# Mutating a helical minibinder against a Paenibacillus thioredoxin family protein

The site on this Paenibacillus thioredoxin family protein poses a problem of mixed chemistry. Two phenylalanines and a proline offer nonpolar surface, but they lie among histidine, glutamine, serine and charged side chains. A binder must cover the rings without stranding the polar groups beside them.

Target sequence: MITLSAAECRQLLWDDRGKHPNELWDALYVHSPFCGTCQLAERMLTIVEQTCPQVTIASVHIQFVPALVHTFQIESVPCLLIWERENADASKEPSKIYAFHSVSYLYEQLRGGEADG

Starting design, a 93-residue minibinder: SRREIEYYFRLFARDVDKFLRDLEDLDADEDDALEKLFEASKKFLRSLIRNVRAESENPEEDIKLFLDLMAEFFAEKGMTEIFDRLYREVILN

Predicted complex (target, then binder):
Amino acid sequence: MITLSAAECRQLLWDDRGKHPNELWDALYVHSPFCGTCQLAERMLTIVEQTCPQVTIASVHIQFVPALVHTFQIESVPCLLIWERENADASKEPSKIYAFHSVSYLYEQLRGGEADG
Amino acid sequence: SRREIEYYFRLFARDVDKFLRDLEDLDADEDDALEKLFEASKKFLRSLIRNVRAESENPEEDIKLFLDLMAEFFAEKGMTEIFDRLYREVILN
């Protein structure tokens, strides 16, 4: 899982072009060190990424990106933001996932962001 | 910059205060609570160092400022041992 600094996140998500850096990631995992469930959620996402090598997940600590909370109306952490592959525009409204039920569930959500093939 | 470090410190302090209040409400075991606090603080500090080194024009000065604020914060709470442990594991390796 690719870890973004706040600078990388700001540059990729909030530049004037609004383009999703589709060469780098398909989903953004937003979390906090003080979040009780975030460690387990991270392990689940790591397993999903290993199982589906076409999916790249970036991570960021929410404390360093308050603009992310405002832009995407993030209500809590852990949160997984998923962009549709046919519309890899980072400024477009992503799907938000707050419930990390299982590895299988997360795999289906991330695979469902792809065209069937 | 000093303003950014003071901002990050305010977020850290708020998160720790909330964390401690939440554990008191749950009647959590004190030793377990202190270990969870240490682990969360360690993750925050490592992330702060990474972000400061990526963005700051004077990263070592900024990191030192944050550590000074952390040391004072934990000392005021009677938790100097947590800061000493963080310093050994994150700064001294």
């Amino acid at each position: 899982m690719i870890t973004l600094s706040a600078a990388e996140c700001r540059q990729l998500l909030w530049d004037d072009r609004g383009k999703h850096p589709n060469e780098l990631w398909d989903a953004l995992y937003v979390h906090s060190p003080f979040c009780g469930t975030c460690q387990l959620a991270e392990r689940m996402l790591t397993i999903v990424e290993q199982t589906c090598p076409q999916v790249t997940i970036a991570s960021v600590h929410i404390q360093f990106v308050p603009a992310l909370v405002h832009t995407f109306q993030i209500e809590s952490v852990p949160c997984l933001l998923i962009w549709e592959r046919e519309n890899a525009d980072a400024s477009k409204e992503p799907s938000k996932i707050y419930a990390f039920h299982s590895v299988s569930y997360l795999y289906e959500q991330l695979r469902g962001g792809e065209a069937d093939g | 910059s000093r303003r950014e470090i003071e901002y990050y410190f305010r977020l850290f302090a708020r998160d720790v205060d909330k964390f401690l209040r939440d554990l008191e409400d749950l009647d959590a075991d004190e030793d377990d609570a202190l270990e969870k606090l240490f682990e969360a603080s360690k993750k925050f500090l490592r992330s702060l160092i990474r972000n400061v080194r990526a963005e700051s024009e004077n990263p070592e000065e900024d990191i030192k400022l944050f550590l000074d604020l952390m040391a004072e914060f934990f000392a005021e709470k009677g938790m100097t041992e947590i800061f000493d442990r963080l310093y050994r594991e994150v700064i001294l390796n």

All structures and binding effects described here come from computation, and none has been measured in the laboratory.

The binder presents helices 1 and 2 to the site. Its F12, D15, V16, F19, A40 and F44 surround the target's loop residue F34, while its Y8, F44, S47, L48 and N51 meet the target's F64. Each round mutates the best binder so far, called the parent sequence.

## Round 1: A54E

Binder A54, on helix 2, only grazes target S5. A54E is a predicted winner for binding, by a large margin, and is carried forward. The glutamate forms a hydrogen bond with S5, which a methyl group cannot do, and this added polar anchor probably explains the gain.

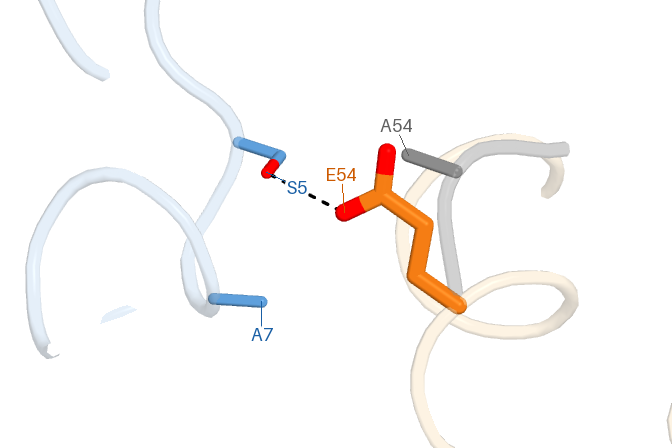
A54E beside target S5 and A7, with the old side chain in gray, the new one in orange and target residues in blue. The close-ups each come from a single predicted structure, whose polar contacts are dashed; the text goes by what most predictions agree on, which may be fewer bonds.

## Round 2: L37E

Binder L37, on helix 2, makes glancing contact with target F34. The L37E complex is predicted to be much less tight than that of the parent sequence, which is retained. Glutamate touches F34 just as lightly, so the contacts do not explain the loss. A charge may be costly near the ring, or leucine may support the binder's own fold.

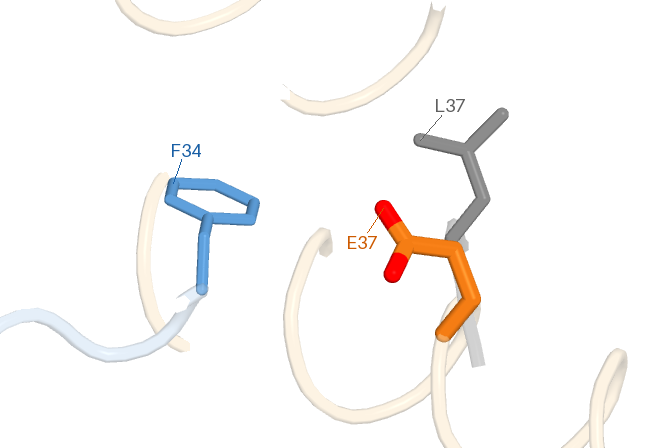
L37E with target F34.

## Round 3: S47F

Binder S47, on helix 2, hydrogen-bonds to target H61 and lies against both H61 and F64. S47F is notable for a large predicted impairment of binding, and is discarded. Phenylalanine still meets both residues and also reaches target T3, but the hydrogen bond is gone. A broad, rigid ring may fit this space poorly despite touching more of the target.

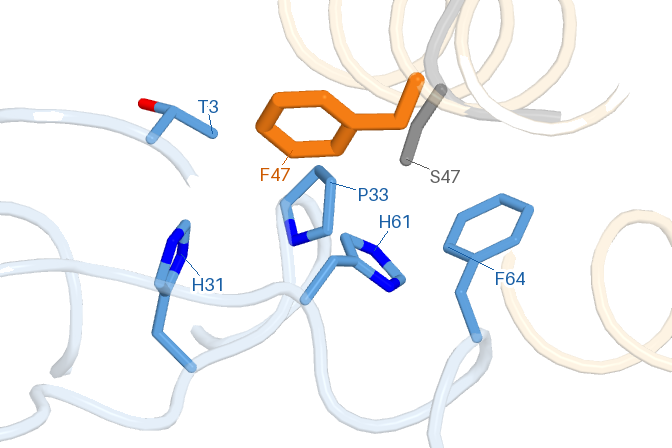
S47F among target T3, H31, P33, H61 and F64.

## Round 4: L11K, A40G, K43R and E55D

On helix 1, binder L11 rests against target Q63. On helix 2, A40 contacts target P33 and F34, K43 contacts P33, and E55 lies against target A7, hydrogen-bonds to its backbone and forms a salt bridge with target R10. Judged against the parent sequence, these mutations confer greatly diminished predicted binding and are dropped.

K11 and G40 scarcely reach their partners, and the shorter D55 keeps the salt bridge but loses A7. R43 gains a hydrogen bond to the P33 backbone, and binder F44 now touches P33. The thinner contacts plausibly outweigh these additions, although no single mutation can be blamed.

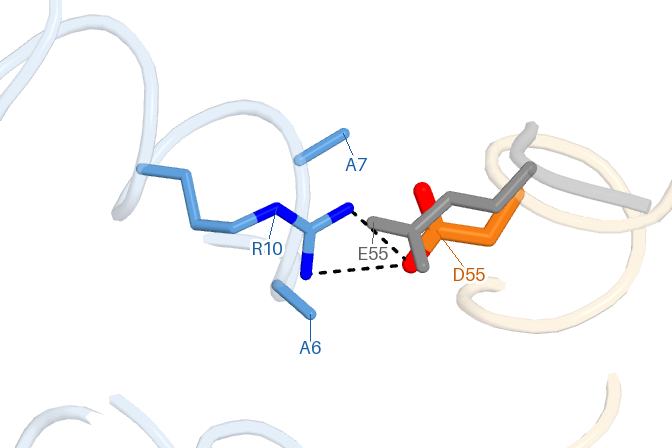
E55D with target A6, A7 and R10.

## Round 5: A40M

Binder A40 sits against target P33 and F34. The A40M binder is expected to bind less avidly than the parent sequence, which stays. Methionine keeps both contacts and binder F44 gains one with P33, but binder D15 loses its hydrogen bond to target Q63. The longer side chain may shift how the helices sit on the loop.

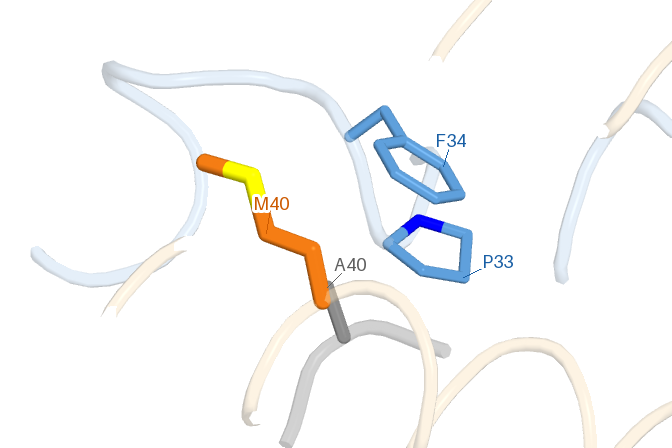
A40M with target P33 and F34.

## Round 6: F44L

Binder F44, on helix 2, spans target F34, Q63 and F64. F44L rates as a heavy loser for predicted binding and is not kept. Leucine retains F34 and Q63 but no longer reaches F64, and the bond from binder D15 to Q63 is lost. The larger ring appears necessary to bridge the two target phenylalanines.

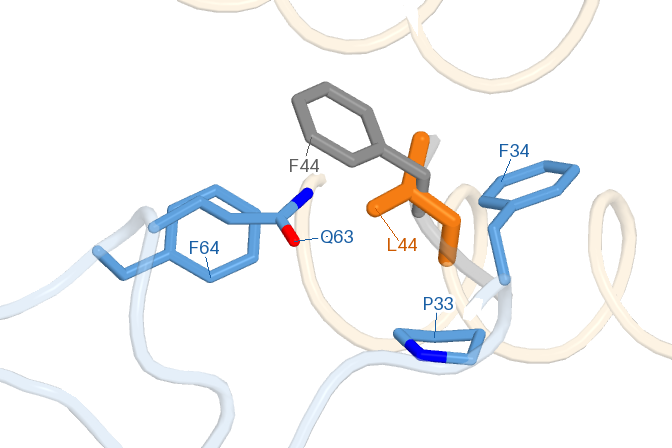
F44L among target P33, F34, Q63 and F64.

## Round 7: K43E

Binder K43 lies against target P33. The modelled K43E complex is tighter than that of the parent sequence, and the mutation is carried forward. Glutamate preserves the P33 contact and also meets target H61, forming a hydrogen bond with it. A carboxylate can accept a bond from the imidazole NH, which probably makes it a better partner than lysine.

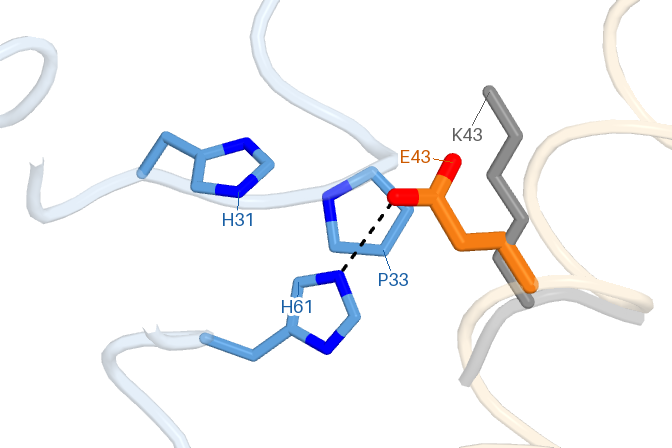
K43E with target H31, P33 and H61.

## Round 8: L11V, F19Y, L20E and S47M

On helix 1, binder L11 touches target Q63, F19 touches target F34, and L20 has no consistent partner on the target. S47 contacts target H61 and F64, with a hydrogen bond to the former. This set is of interest because it improves predicted binding, and all four mutations join the parent sequence.

V11 and Y19 keep the earlier contacts, and E20 remains off the interface. M47 gives up the hydrogen bond but lies against H61 and F64. Its flexible chain may fill the space without the strain inferred for phenylalanine, but the gain cannot be assigned to any one mutation.

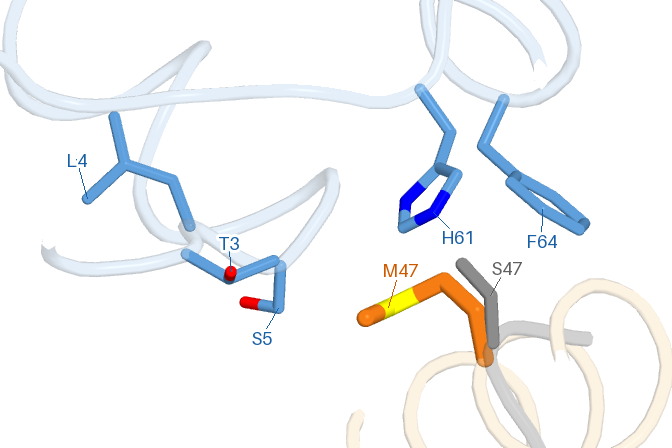
S47M among target T3, L4, S5, H61 and F64.

## Round 9: A33L

Binder A33, on helix 2, makes no lasting contact with the target. Relative to the parent sequence, A33L confers essentially no change in predicted binding and is not adopted. Leucine also stays clear of the target, so its extra nonpolar surface presumably has nothing there to cover.

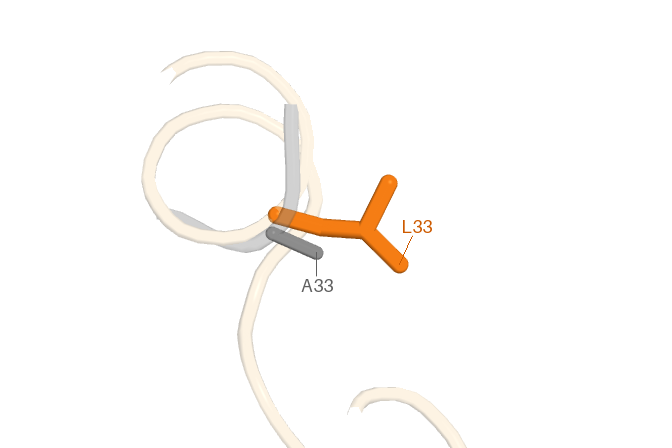
A33L, with no target residue near enough to be drawn.

## Round 10: L48Q

Binder L48, on helix 2, rests against target F64. The L48Q binder is expected to bind about as avidly as the parent sequence, which is retained. Glutamine keeps the F64 contact, while binder M47 gains target S5 and binder N51 loses F64. The position seems to tolerate a neutral polar side chain of similar size.

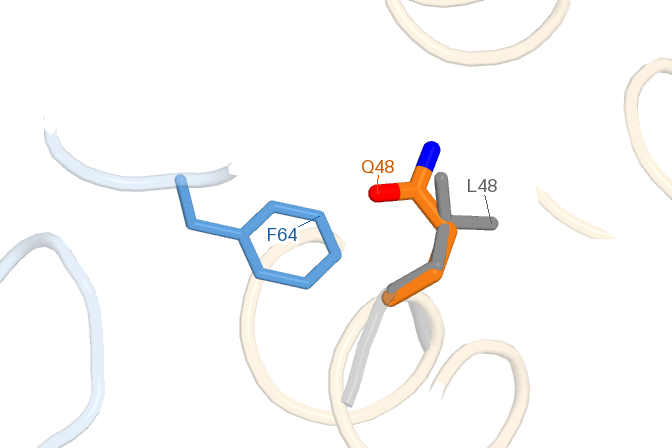
L48Q with target F64.

## Round 11: Y8R, Y19V, N51E and E55S

Binder Y8 and Y19, on helix 1, contact target F64 and F34, respectively. On helix 2, N51 touches F64 and hydrogen-bonds to the backbone of target A6, while E55 engages target A7 and R10. The combination is a predicted loser by a wide margin and is discarded.

R8 and V19 still reach their phenylalanines, and E51 keeps the contacts of N51 while also lying against target S5 and A6. Binder M47 gains S5 and binder R50 loses it. S55 disengages entirely, giving up the salt bridge and the backbone hydrogen bond. That is a plausible cause, but the simultaneous removal of two aromatic rings may also contribute.

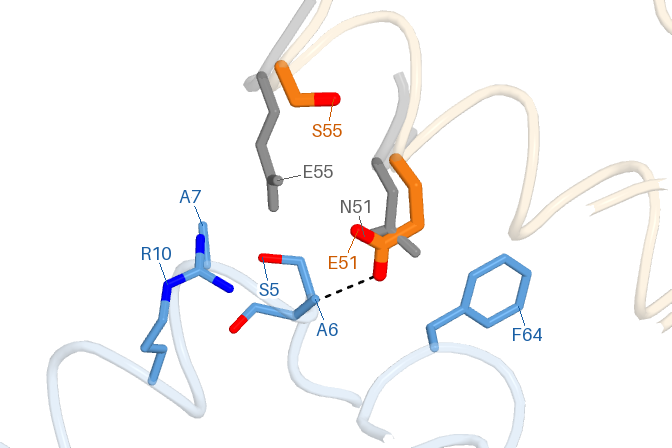
N51E and E55S with target S5, A6, A7, R10 and F64.

## Round 12: E54W

Binder E54 hydrogen-bonds to target S5 and sits near the like charge of target E8. The E54W complex is computed to be less tight than that of the parent sequence, which stands. Tryptophan lies against target A7 and makes no bond to S5. Together with round 1, this suggests that the hydrogen bond is worth more than added nonpolar contact or relief from repulsion.

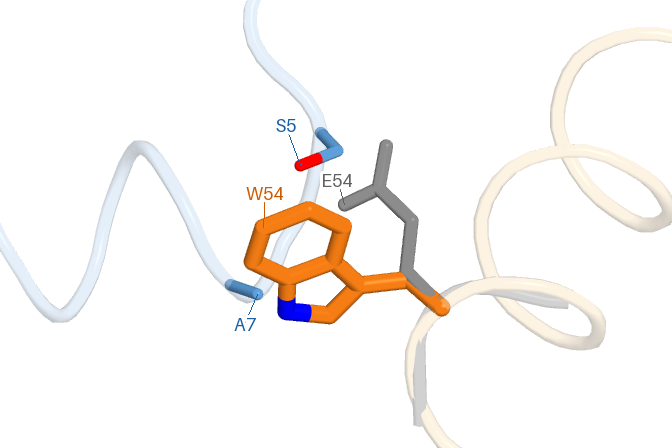
E54W with target S5 and A7.

## Round 13: D15V

Binder D15, on helix 1, touches target F34 and hydrogen-bonds to target Q63. D15V merits attention because it impairs predicted binding, and it is dropped. Valine keeps the F34 contact but cannot bond to the glutamine amide. The same bond disappears in rounds 5 and 6, supporting the inference that it helps hold the interface together.

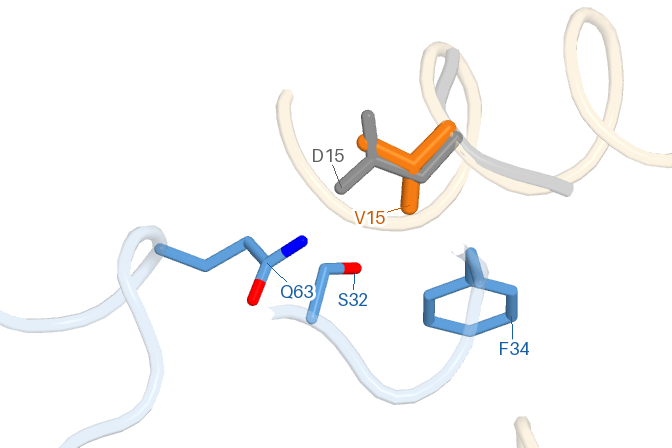
D15V with target S32, F34 and Q63.

## Round 14: M47F

Binder M47 lies against target H61 and F64. Compared with the parent sequence, M47F confers diminished predicted binding and is not kept. The ring again adds target T3, and binder E54 is no longer close to target E8, yet neither change yields a net benefit. Phenylalanine now trails both serine and methionine, which points to a poor fit of its shape.

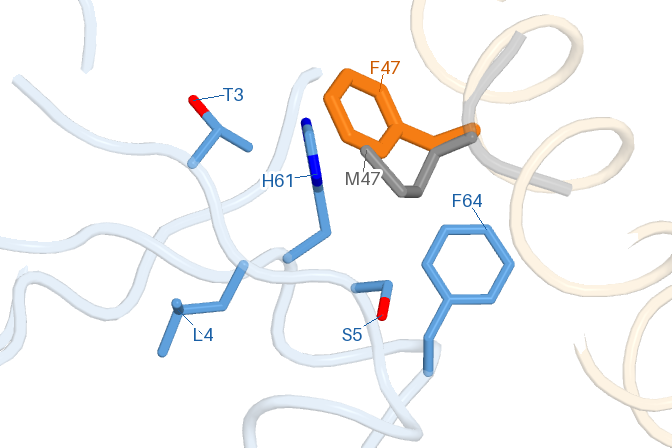
M47F among target T3, L4, S5, H61 and F64.

## Round 15: K18R, D32E, S41N and K64R

Binder K18 (helix 1), D32 (helix 2) and K64 (helix 3) have no persistent target contacts, and S41 (helix 2) only brushes target F34. With these mutations, the binder is expected to bind about as avidly as the parent sequence, which is unchanged. N41 meets F34 more fully, while the others remain off the interface. Little effect is unsurprising for substitutions that preserve charge and mostly lie outside the site.

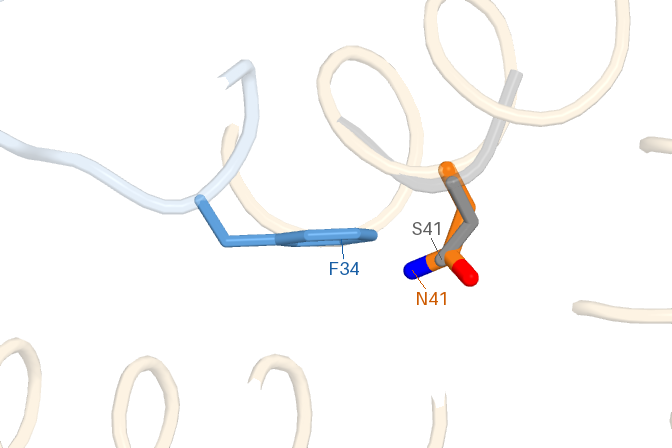
S41N with target F34.

## Round 16: S41K

Binder S41 is at the fringe of target F34. S41K counts as a substantial loser for predicted binding and is discarded. Lysine makes fuller contact with F34, but binder E55, farther along the helix, loses its hydrogen bond to the backbone of target A7. Since asparagine appears tolerated in round 15, lysine's length or charge may disturb the seating of helix 2.

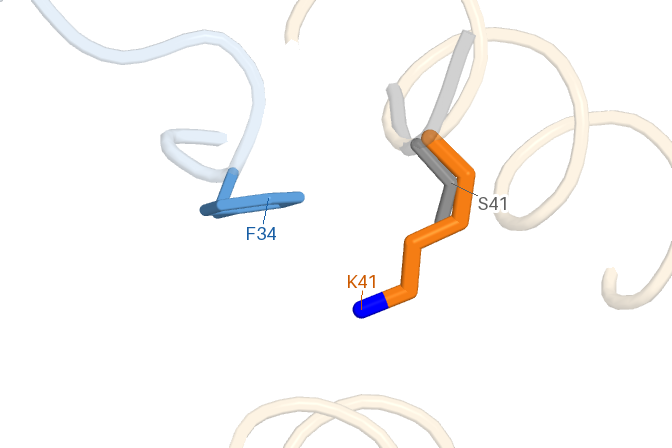
S41K with target F34.

## Round 17: D15V, Y19M, M47F and E54Q

Binder D15 and Y19 contact target F34, and D15 also bonds to target Q63. M47 lies against target H61 and F64, and E54 bonds to target S5 near E8. The variant's complex is predicted to be far less tight than that of the parent sequence, which is retained. No reliable binding arrangement emerges, so new contacts cannot be described. D15V and M47F are each unfavorable alone and may compound, while the effects of Y19M and E54Q are unresolved.

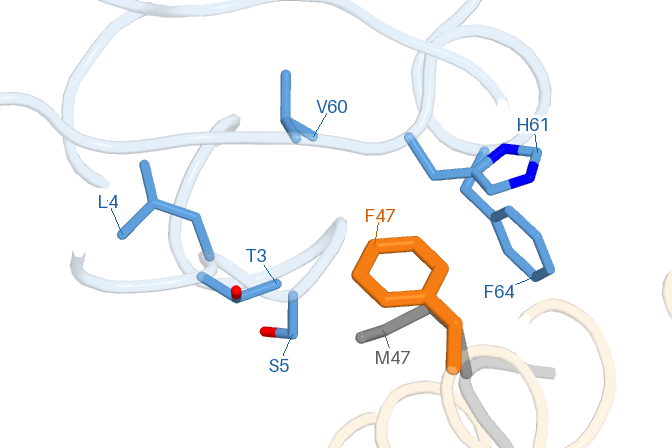
M47F with target T3, L4, S5, V60, H61 and F64.

## The final design

The best design is the round 8 sequence, carrying L11V, F19Y, L20E, K43E, S47M and A54E. It is predicted to bind far better than the starting design, and its interface is modelled with confidence.

Final sequence: SRREIEYYFRVFARDVDKYERDLEDLDADEDDALEKLFEASKEFLRMLIRNVREESENPEEDIKLFLDLMAEFFAEKGMTEIFDRLYREVILN

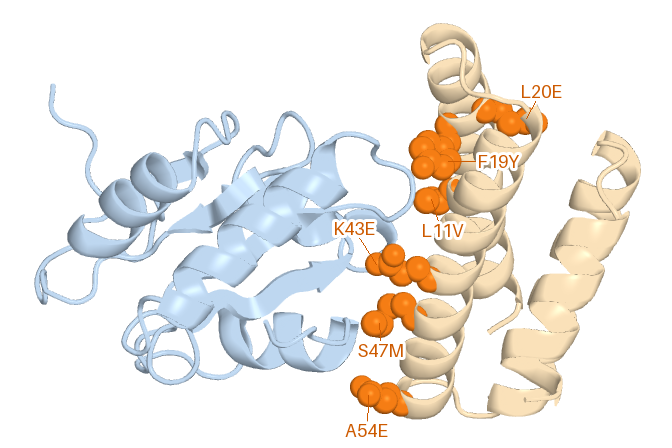
The whole final complex, with the target in pale blue, the binder in pale orange and side chains that differ from the start as orange spheres.

## What this target wants from a binder

The predictions favor a closely fitted nonpolar center. Binder F12, V16, Y19 and a small A40 surround target F34, while Y8, M47 and L48 cover target F64, with glutamine tolerated at 48. Position 44 favors an aromatic ring that reaches both phenylalanines, and position 47 favors flexible methionine over phenylalanine.

Around this center, the predictions favor acidic side chains with specific partners: binder D15 with target Q63, E43 with H61, and E54 with S5. Binder E55 engages target R10 and the A7 backbone, although it is never mutated alone. Binder N51 and R50 add hydrogen bonds to the backbones of target A6 and T3, and R50 forms a salt bridge with target E8.

The changes to avoid, according to the predictions, are glutamate at binder position 37, methionine at 40, lysine at 41, leucine at 44, phenylalanine at 47, and nonpolar replacements that remove the hydrogen bonds at 15 or 54. Extra contact alone is not rewarded when it comes at the expense of fit or of an existing polar anchor.